Refining a minibinder against an Elysia SCP domain-containing protein

The target is an SCP domain-containing protein from Elysia, possibly a single domain of it.

Target sequence: MEDVRQQTLKTHNILRAKHGVAPLKLSDDLNVYAQSWSDTLLKNEVIKHSECMLNGSRIGENIAYRVSHQPQDLTGQEAVMHWYEEMKDHDFESEDFDPKTAHFAQVVWKGTQELGVGKSKSLDNRKSFIVCNYRPPGNLLGQIINNVSRAQ

Starting minibinder: QLPPGVSVTKDDDIFIRLPSDSGYVVRLVPAAKNKAEARRKARALGENPQVIYASENFLIFQDRDGDLILVRLKR

The two are predicted to dock like this:
């Protein structure tokens, strides 16, 4: 678990640096939250967002899932890179929420300071979930242009 | 065309990054031995499911509500 949390954090912070955005830090309560949700997704065999509320406040959430026809692991780096690749479709001049690029927006969201990471996988290694939770949350309407900058 | 956040990897695996405020849920169904069983499983879970992706390894259905049903095919 520590390896996936550090790899996921490192990948975020490499990408955030490319956008001139301060690094995230891991947070214990977000790690617990993300892990619990990843376990719930695996147990219930459904992909959906959590309530995205912790200690009375909204948090952000990115979920990645991989189902493999041969046993294969989902890495934190792979999850973050898939989210970040949405950047190619992002309109940096729009305040509109775009579900096609919202994961990228959260990865590089300027106002976000903390990250939590959870991971679960099936016993046969064919299903893997990675859940990231973010505080403060990204993708707030009216704040997208100010928080999502082009790569430098 | 696959909905936003659903893609196929180079290894013919399914990768899903669930959009933040998405209007749909993805159901992960036990693997089916063939396409006919996959269709039966999808009909049990969703209203009028239609195949939107098919390969040797997976079927993805979308029901009338826009929810996805993902079925792996056993080999």
């Amino acid at each position: 678990m520590e390896d996936v949390r550090q790899q996921t954090l490192k990948t975020h912070n490499i990408l955030r640096a490319k956008h001139g955005v301060a690094p995230l830090k891991l947070s214990d309560d977000l790690n617990v939250y993300a892990q619990s949700w990843s376990d719930t997704l695996l147990k219930n065999e459904v992909i959906k967002h959590s309530e995205c509320m912790l200690n009375g406040s909204r948090i952000g959430e990115n979920i990645a899932y991989r189902v493999s026809h041969q046993p294969q692991d989902l890495t934190g780096q792979e999850a973050v890179m898939h989210w970040y690749e949405e950047m190619k479709d992002h309109d940096f001049e729009s305040e509109d929420f775009d579900p096609k690029t919202a994961h990228f927006a959260q990865v590089v969201w300027k106002g976000t300071q903390e990250l939590g990471v959870g991971k679960s996988k099936s016993l046969d290694n064919r299903k893997s979930f990675i859940v990231c939770n973010y505080r403060p949350p990204g993708n707030l309407l009216g704040q997208i242009i100010n928080n999502v900058s082009r790569a430098q | 065309q696959l909905p936003p956040g659903v893609s196929v990897t180079k290894d013919d695996d399914i990768f899903i990054r669930l959009p933040s405020d998405s209007g749909y849920v993805v159901r992960l169904v036990p693997a089916a031995k063939n396409k006919a069983e996959a269709r039966r499983k999808a009909r049990a879970l969703g209203e009028n499911p239609q195949v939107i992706y098919a390969s040797e390894n997976f079927l993805i259905f979308q029901d009338r509500d826009g929810d996805l049903i993902l079925v792996r095919l056993k080999r």

All structures here are computed, and each change in binding reflects a prediction of how well the interface forms, not a measurement.

The first candidate swaps binder arginine 72 to valine. The arginine lies against the target's Arg126, putting like charges side by side. Computed binding stays about level, and the starting design remains the parent. The valine's position is too uncertain to interpret, but removing the positive charge seems insufficient in itself.

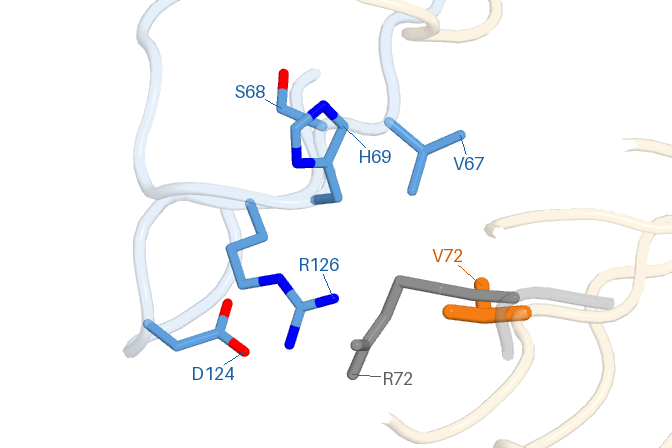
Arginine 72 to valine near target Arg126 and Asp124, with the old side chain gray, the new one orange and target residues blue. In every panel, a dashed line is a polar contact in that particular model; the description keeps to bonds found in a majority of the models.

Next is leucine 28 to isoleucine. This strand residue makes a backbone hydrogen bond with target Glu45 and also rests on Ile47, Tyr65 and Phe129. The swap is expected to make little difference and is not kept. Isoleucine preserves the backbone bond and most of the packing, trading the target's Phe129 for Lys127, so either hydrophobic shape appears to fit.

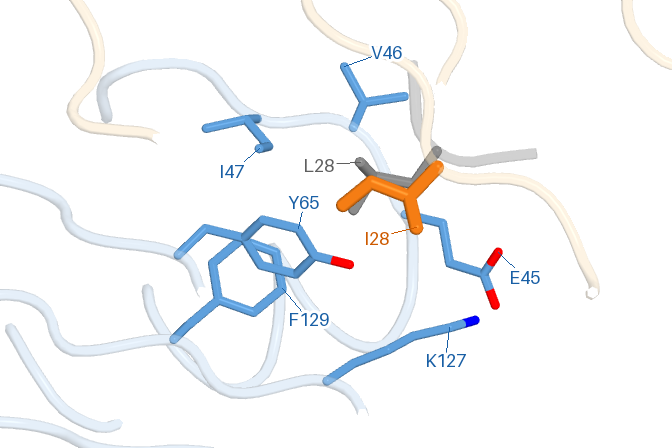
Leucine 28 to isoleucine among target Glu45, Ile47, Tyr65, Lys127 and Phe129.

Binder arginine 72, still next to the target's Arg126, now goes to glutamate. Computed binding goes up, and this becomes the parent. Glutamate forms a salt bridge with Arg126. Since valine brought no gain, the benefit probably comes from adding an attraction, beyond simply relieving a repulsion.

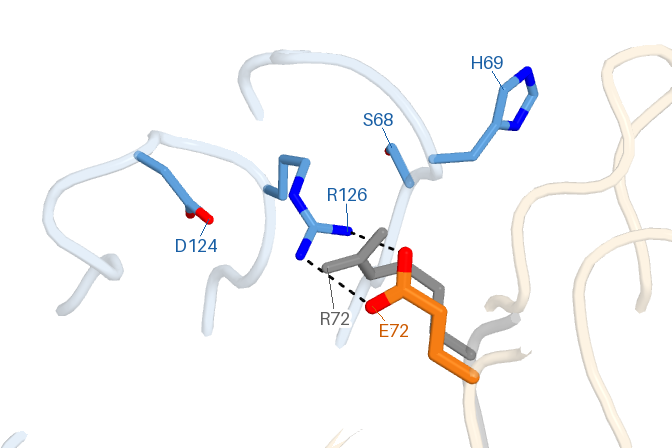
Arginine 72 to glutamate beside target Arg126 and Asp124.

Aspartate 13 to threonine alters a strand residue that makes a salt bridge with target Arg66 and a hydrogen bond with Ser68. Predicted binding hardly moves, so the parent stands. Threonine lies against both residues and hydrogen bonds to the target's Gln72, which may make up for the lost charge pair.

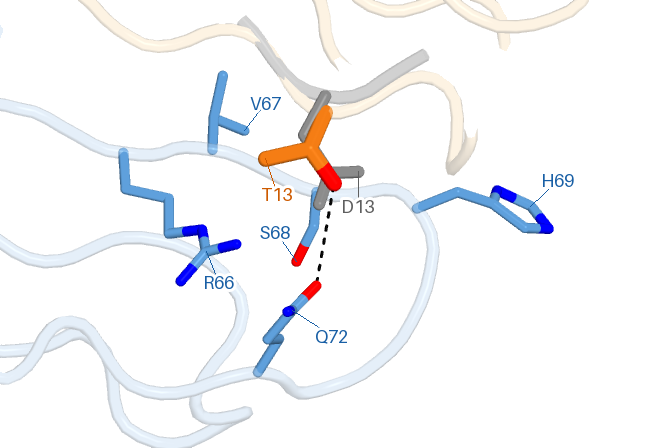
Aspartate 13 to threonine with target Arg66, Ser68 and Gln72.

In a binder loop, aspartate 21, which leans on target Phe97, is changed to glycine. The effect on computed binding is negligible, and aspartate stays. Glycine only grazes Phe97, and binder Pro19 loses its backbone hydrogen bond to target His49. Neither contact appears decisive.

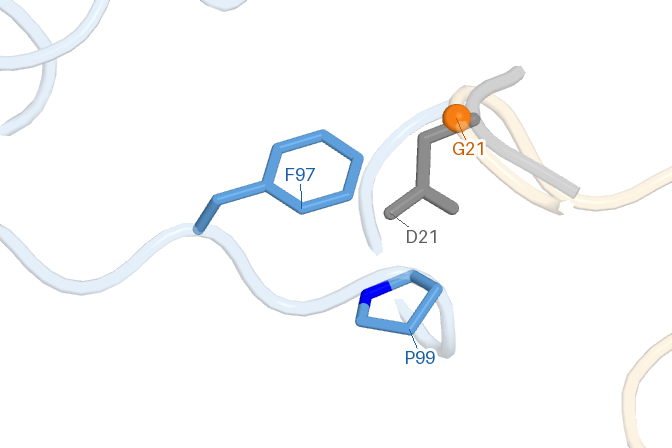
Aspartate 21 to glycine near target Phe97 and Pro99.

Leucine 70 to phenylalanine enlarges a strand residue that just brushes target Tyr65 and Val67. This is expected to hurt, and it is dropped. The ring finds no stable contact with the target, and binder Asp13 loses its hydrogen bond to target Ser68. Perhaps the extra bulk disturbs the binder's own packing.

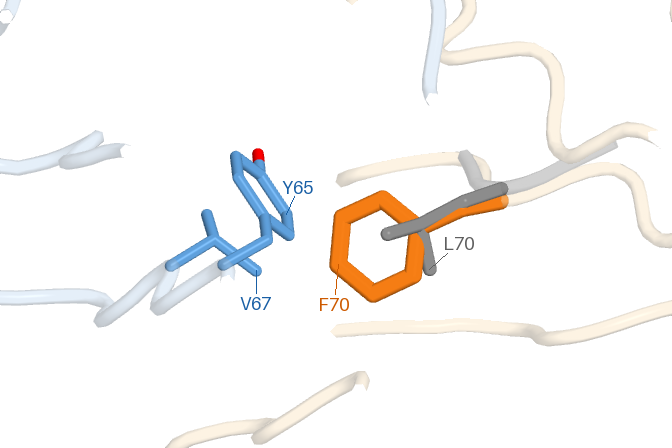
Leucine 70 to phenylalanine near target Tyr65 and Val67.

The following candidate takes asparagine 57, a loop residue resting on target His69, to tyrosine. The swap is expected to help and is carried forward. Tyrosine meets the same histidine, and binder Asp13 regains a hydrogen bond to the His69 backbone. A broad aromatic face plausibly supports this target loop better than a small amide does.

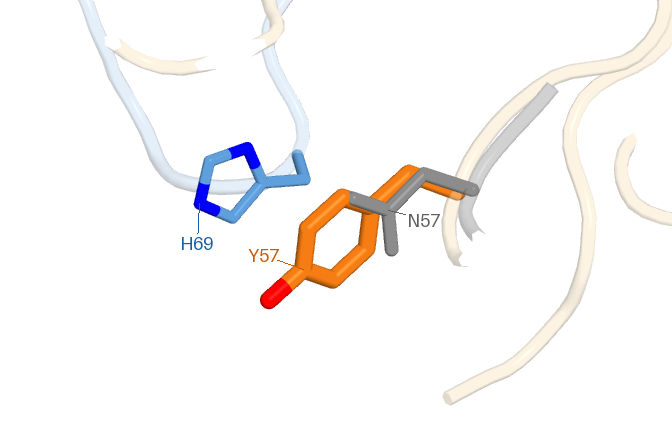
Asparagine 57 to tyrosine against target His69.

Phenylalanine 15 to alanine removes a ring that sits among the target's Ala64, Arg66, Leu74 and His82. Computed binding goes down, and the parent is unchanged. Alanine scarcely reaches the target, while binder Asp13 and Leu18 also lose contacts. The ring probably fills a hollow and steadies the strand around it.

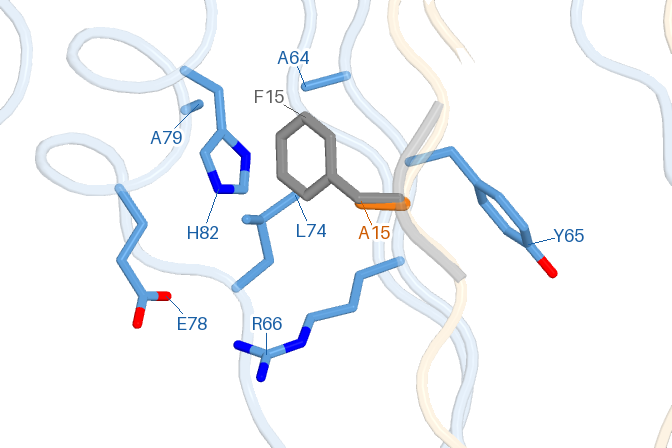
Phenylalanine 15 to alanine among target Ala64, Arg66, Leu74 and His82.

Then comes leucine 18 to lysine. The leucine nestles against target Ile47, Lys48, His49 and Ile63, and its backbone hydrogen bonds to Ile63 and His103. Predicted binding falls, so leucine is retained. Lysine keeps those backbone bonds but no longer packs against Lys48 or Ile63. A positive charge likely suits this partly hydrophobic site poorly, especially with the target's Lys48 nearby.

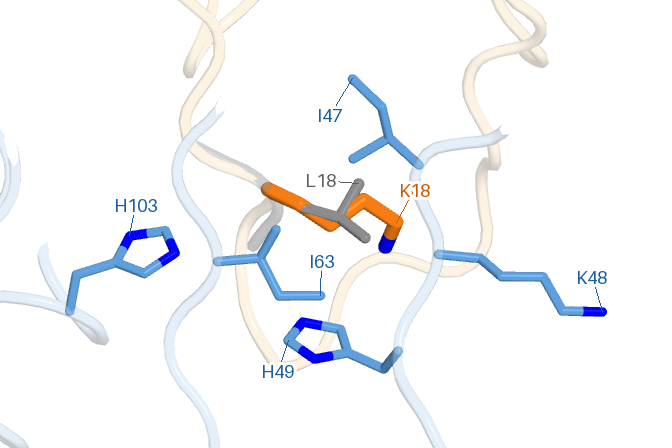
Leucine 18 to lysine with target Ile47, Lys48, His49, Ile63 and His103.

Binder isoleucine 14, which pairs backbone to backbone with target Val67 and rests against it, is swapped to tryptophan. The model expects this to hurt, and it is set aside. The Val67 contacts survive, but neighboring binder Asp13 loses its hydrogen bonds to target Ser68 and His69. The large ring may nudge this end of the strand out of place.

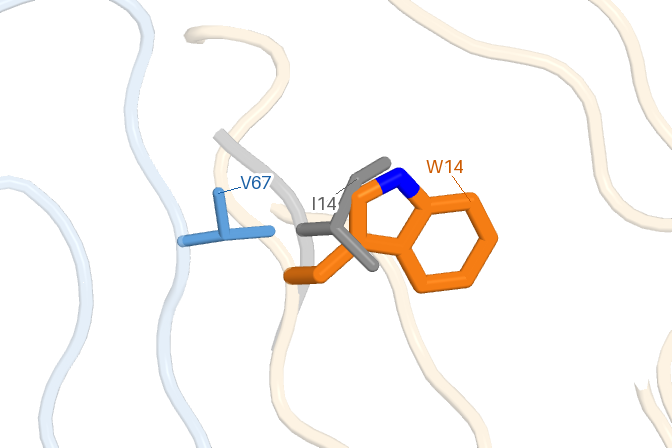
Isoleucine 14 to tryptophan beside target Val67.

One candidate combines aspartate 13 to glutamate with tyrosine 57 to histidine. The aspartate bonds to target Arg66, Ser68 and His69, and the tyrosine lies on His69. Together they lower computed binding, and neither is kept. Glutamate reaches target Gln72 but gives up the salt bridge and the hydrogen bonds to Ser68 and His69, while the new histidine still touches His69. Threonine did without that salt bridge at no evident cost, so its loss is an incomplete explanation, and either swap could be responsible.

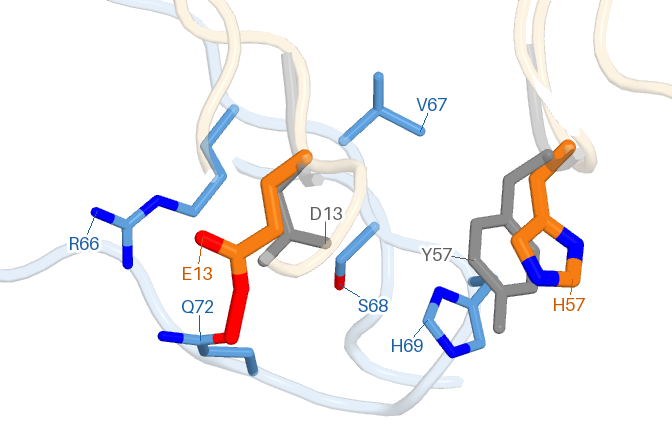
Aspartate 13 to glutamate and tyrosine 57 to histidine, with target Arg66, Ser68, His69 and Gln72.

Phenylalanine 15 to threonine again replaces the ring lodged between target Ala64, Arg66, Leu74 and His82. Down goes computed binding, and phenylalanine stays. Threonine contacts only His82, and binder Asp13 loses its hydrogen bonds to target His69. Taken with alanine, this suggests that the site needs a large hydrophobic side chain.

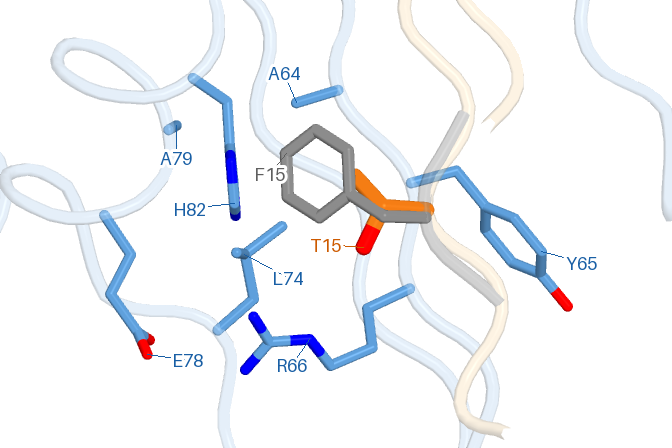
Phenylalanine 15 to threonine among target Ala64, Arg66, Leu74 and His82.

Proline 30 to glycine changes a loop residue in only glancing contact with target Glu45. It is expected to hurt and goes no further. Glycine has no lasting target contact, and some way off, binder Leu18 loses its backbone bond and packing with target Ile63. Proline's stiffness may help hold the binder in shape.

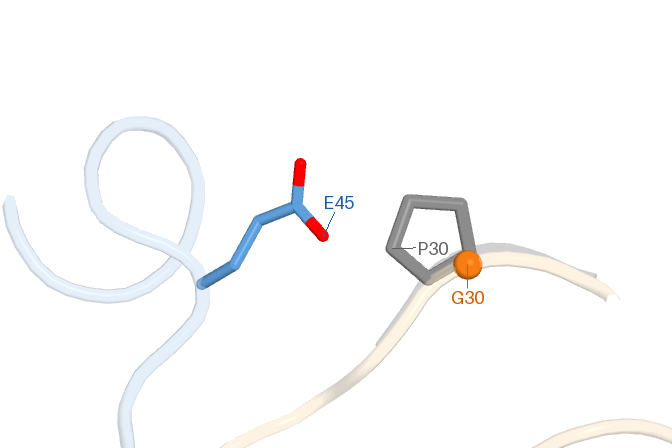
Proline 30 to glycine near target Glu45.

Isoleucine 14 to leucine returns to the binder residue paired with target Val67. Computed binding drops, leaving the parent in place. Leucine makes the same Val67 contacts, so these do not explain the result. Isoleucine branches at its beta carbon, which favors a strand conformation, and both leucine and tryptophan lack that feature.

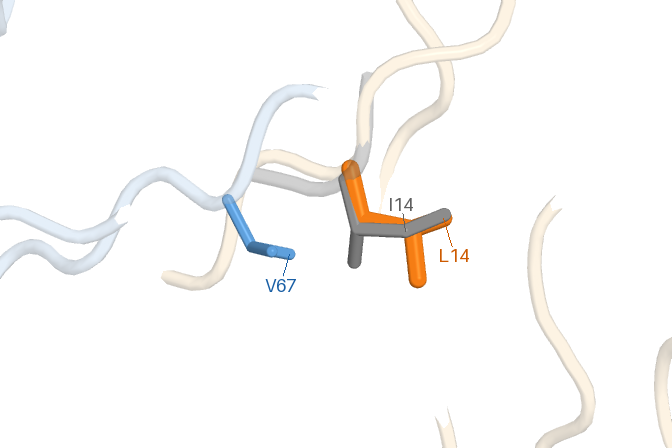
Isoleucine 14 to leucine beside target Val67.

Serine 20 to proline is tried together with leucine 59 to valine. The serine, in a loop, skims target His49, Phe97, Ala102 and Asn139, while the leucine, on a strand, has no regular target contact. The pair is expected to help, and both swaps enter the parent. Proline settles against target Ala102 and His103 and may stiffen its loop. Valine makes no steady target contact but could stabilize its strand, so the gain cannot be assigned to either alone.

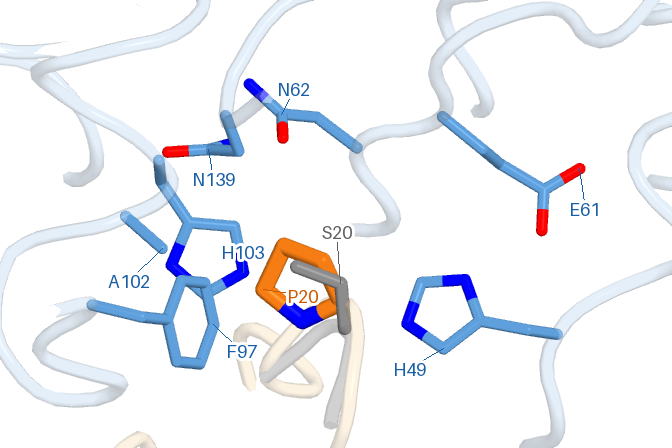
Serine 20 to proline near target His49, Phe97, Ala102, His103 and Asn139.

Another pair is tyrosine 57 to histidine and glutamate 72 to alanine. The tyrosine rests on target His69, and the glutamate by now forms salt bridges with both Arg126 and Lys127. Computed binding goes down sharply, and the parent keeps both residues. Histidine stays against His69, but alanine loses hold of the target. Each swap removes a residue that earlier raised predicted binding, so both may contribute.

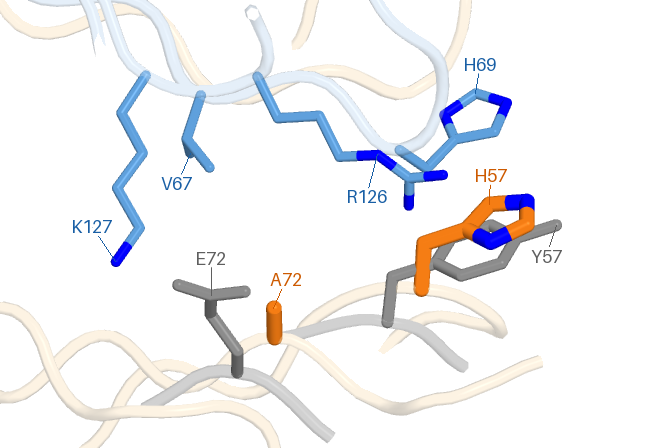
Glutamate 72 to alanine and tyrosine 57 to histidine, with target His69, Arg126 and Lys127.

Arginine 17 to lysine keeps the charge of a strand residue that lies against target Trp83 and His103 and forms a salt bridge with Glu86. Computed binding rises, making this the new parent. Lysine retains those contacts, adds a salt bridge to target Glu85 and hydrogen bonds to the backbone of His82. Its compact charged tip may fit this acidic stretch of helix better than arginine's broad one.

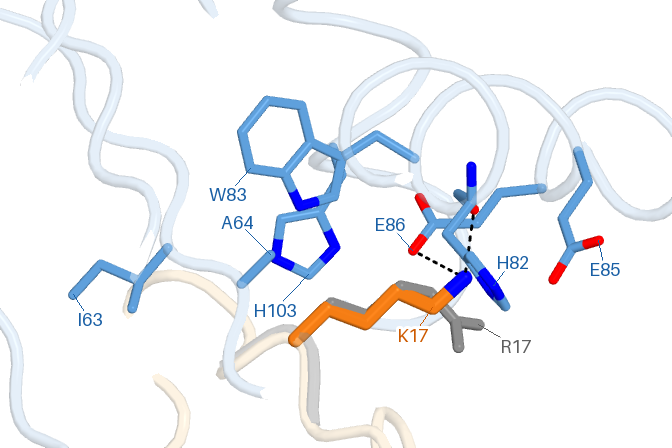
Arginine 17 to lysine with target His82, Trp83, Glu85, Glu86 and His103.

Glycine 5 to tryptophan alters a binder loop position with no consistent target contact. This is expected to help, and it joins the parent. Tryptophan does not engage the target either. Binder Leu28 picks up target Val46 while contacts fade elsewhere, which leaves the gain unexplained, though an effect on the binder's own fold is possible.

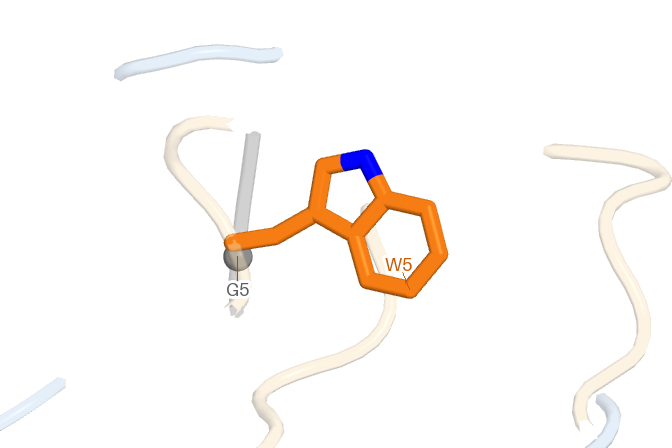
Glycine 5 to tryptophan, with no target residue close enough to be drawn.

Aspartate 13 to threonine comes back, now with phenylalanine 58 to tyrosine. The aspartate has its salt bridge to target Arg66, and the phenylalanine lies against Val67 and Ser68. Computed binding is essentially unchanged, and neither swap is adopted. Threonine again exchanges the salt bridge for a hydrogen bond to target Gln72, and tyrosine hydrogen bonds to the backbone of Ser68 and His69. The new bonds may merely offset what is lost.

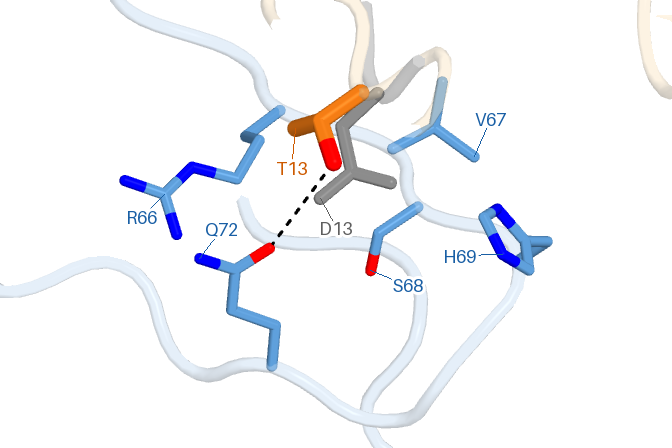
Aspartate 13 to threonine with target Arg66, Ser68, His69 and Gln72.

The best design overall is the parent that gained tryptophan 5. It also carries lysine 17, proline 20, tyrosine 57, valine 59 and glutamate 72. Its interface is modelled with confidence, and its predicted binding is far better than that of the starting design.

Final minibinder: QLPPWVSVTKDDDIFIKLPPDSGYVVRLVPAAKNKAEARRKARALGENPQVIYASEYFVIFQDRDGDLILVELKR

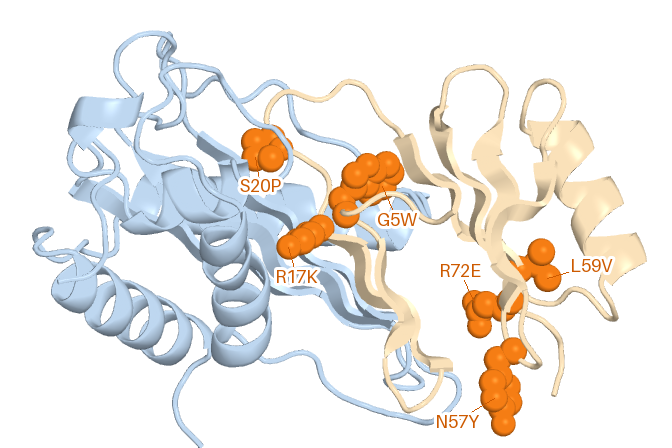
The whole final complex, with the target pale blue, the binder pale orange and side chains that differ from the start as orange spheres.

For this target, the predictions favor a binder that pairs backbone to backbone along two stretches: binder Ile14 and Ile16 with target Val67 and Tyr65, and binder Val26 and Leu28 with target Ile47 and Glu45. On the binder, they prefer isoleucine at 14, a large hydrophobic ring at 15 against target Ala64 and His82, and leucine at 18 beside target Ile47 and His49. Complementary charges are favored too, with lysine at 17 for the target's Glu86 and glutamate at 72 for its Arg126 and Lys127. Tyrosine at 57 suits target His69. Tryptophan 5 and the pairing of proline 20 with valine 59 are also worth keeping, though the reasons are less clear.

Binder positions 13, 21 and 28 tolerate threonine, glycine and isoleucine, respectively. The predictions argue against small residues at 15, lysine at 18, leucine or tryptophan at 14, phenylalanine at 70 and glycine at 30, and most strongly against giving up tyrosine 57 and glutamate 72 together.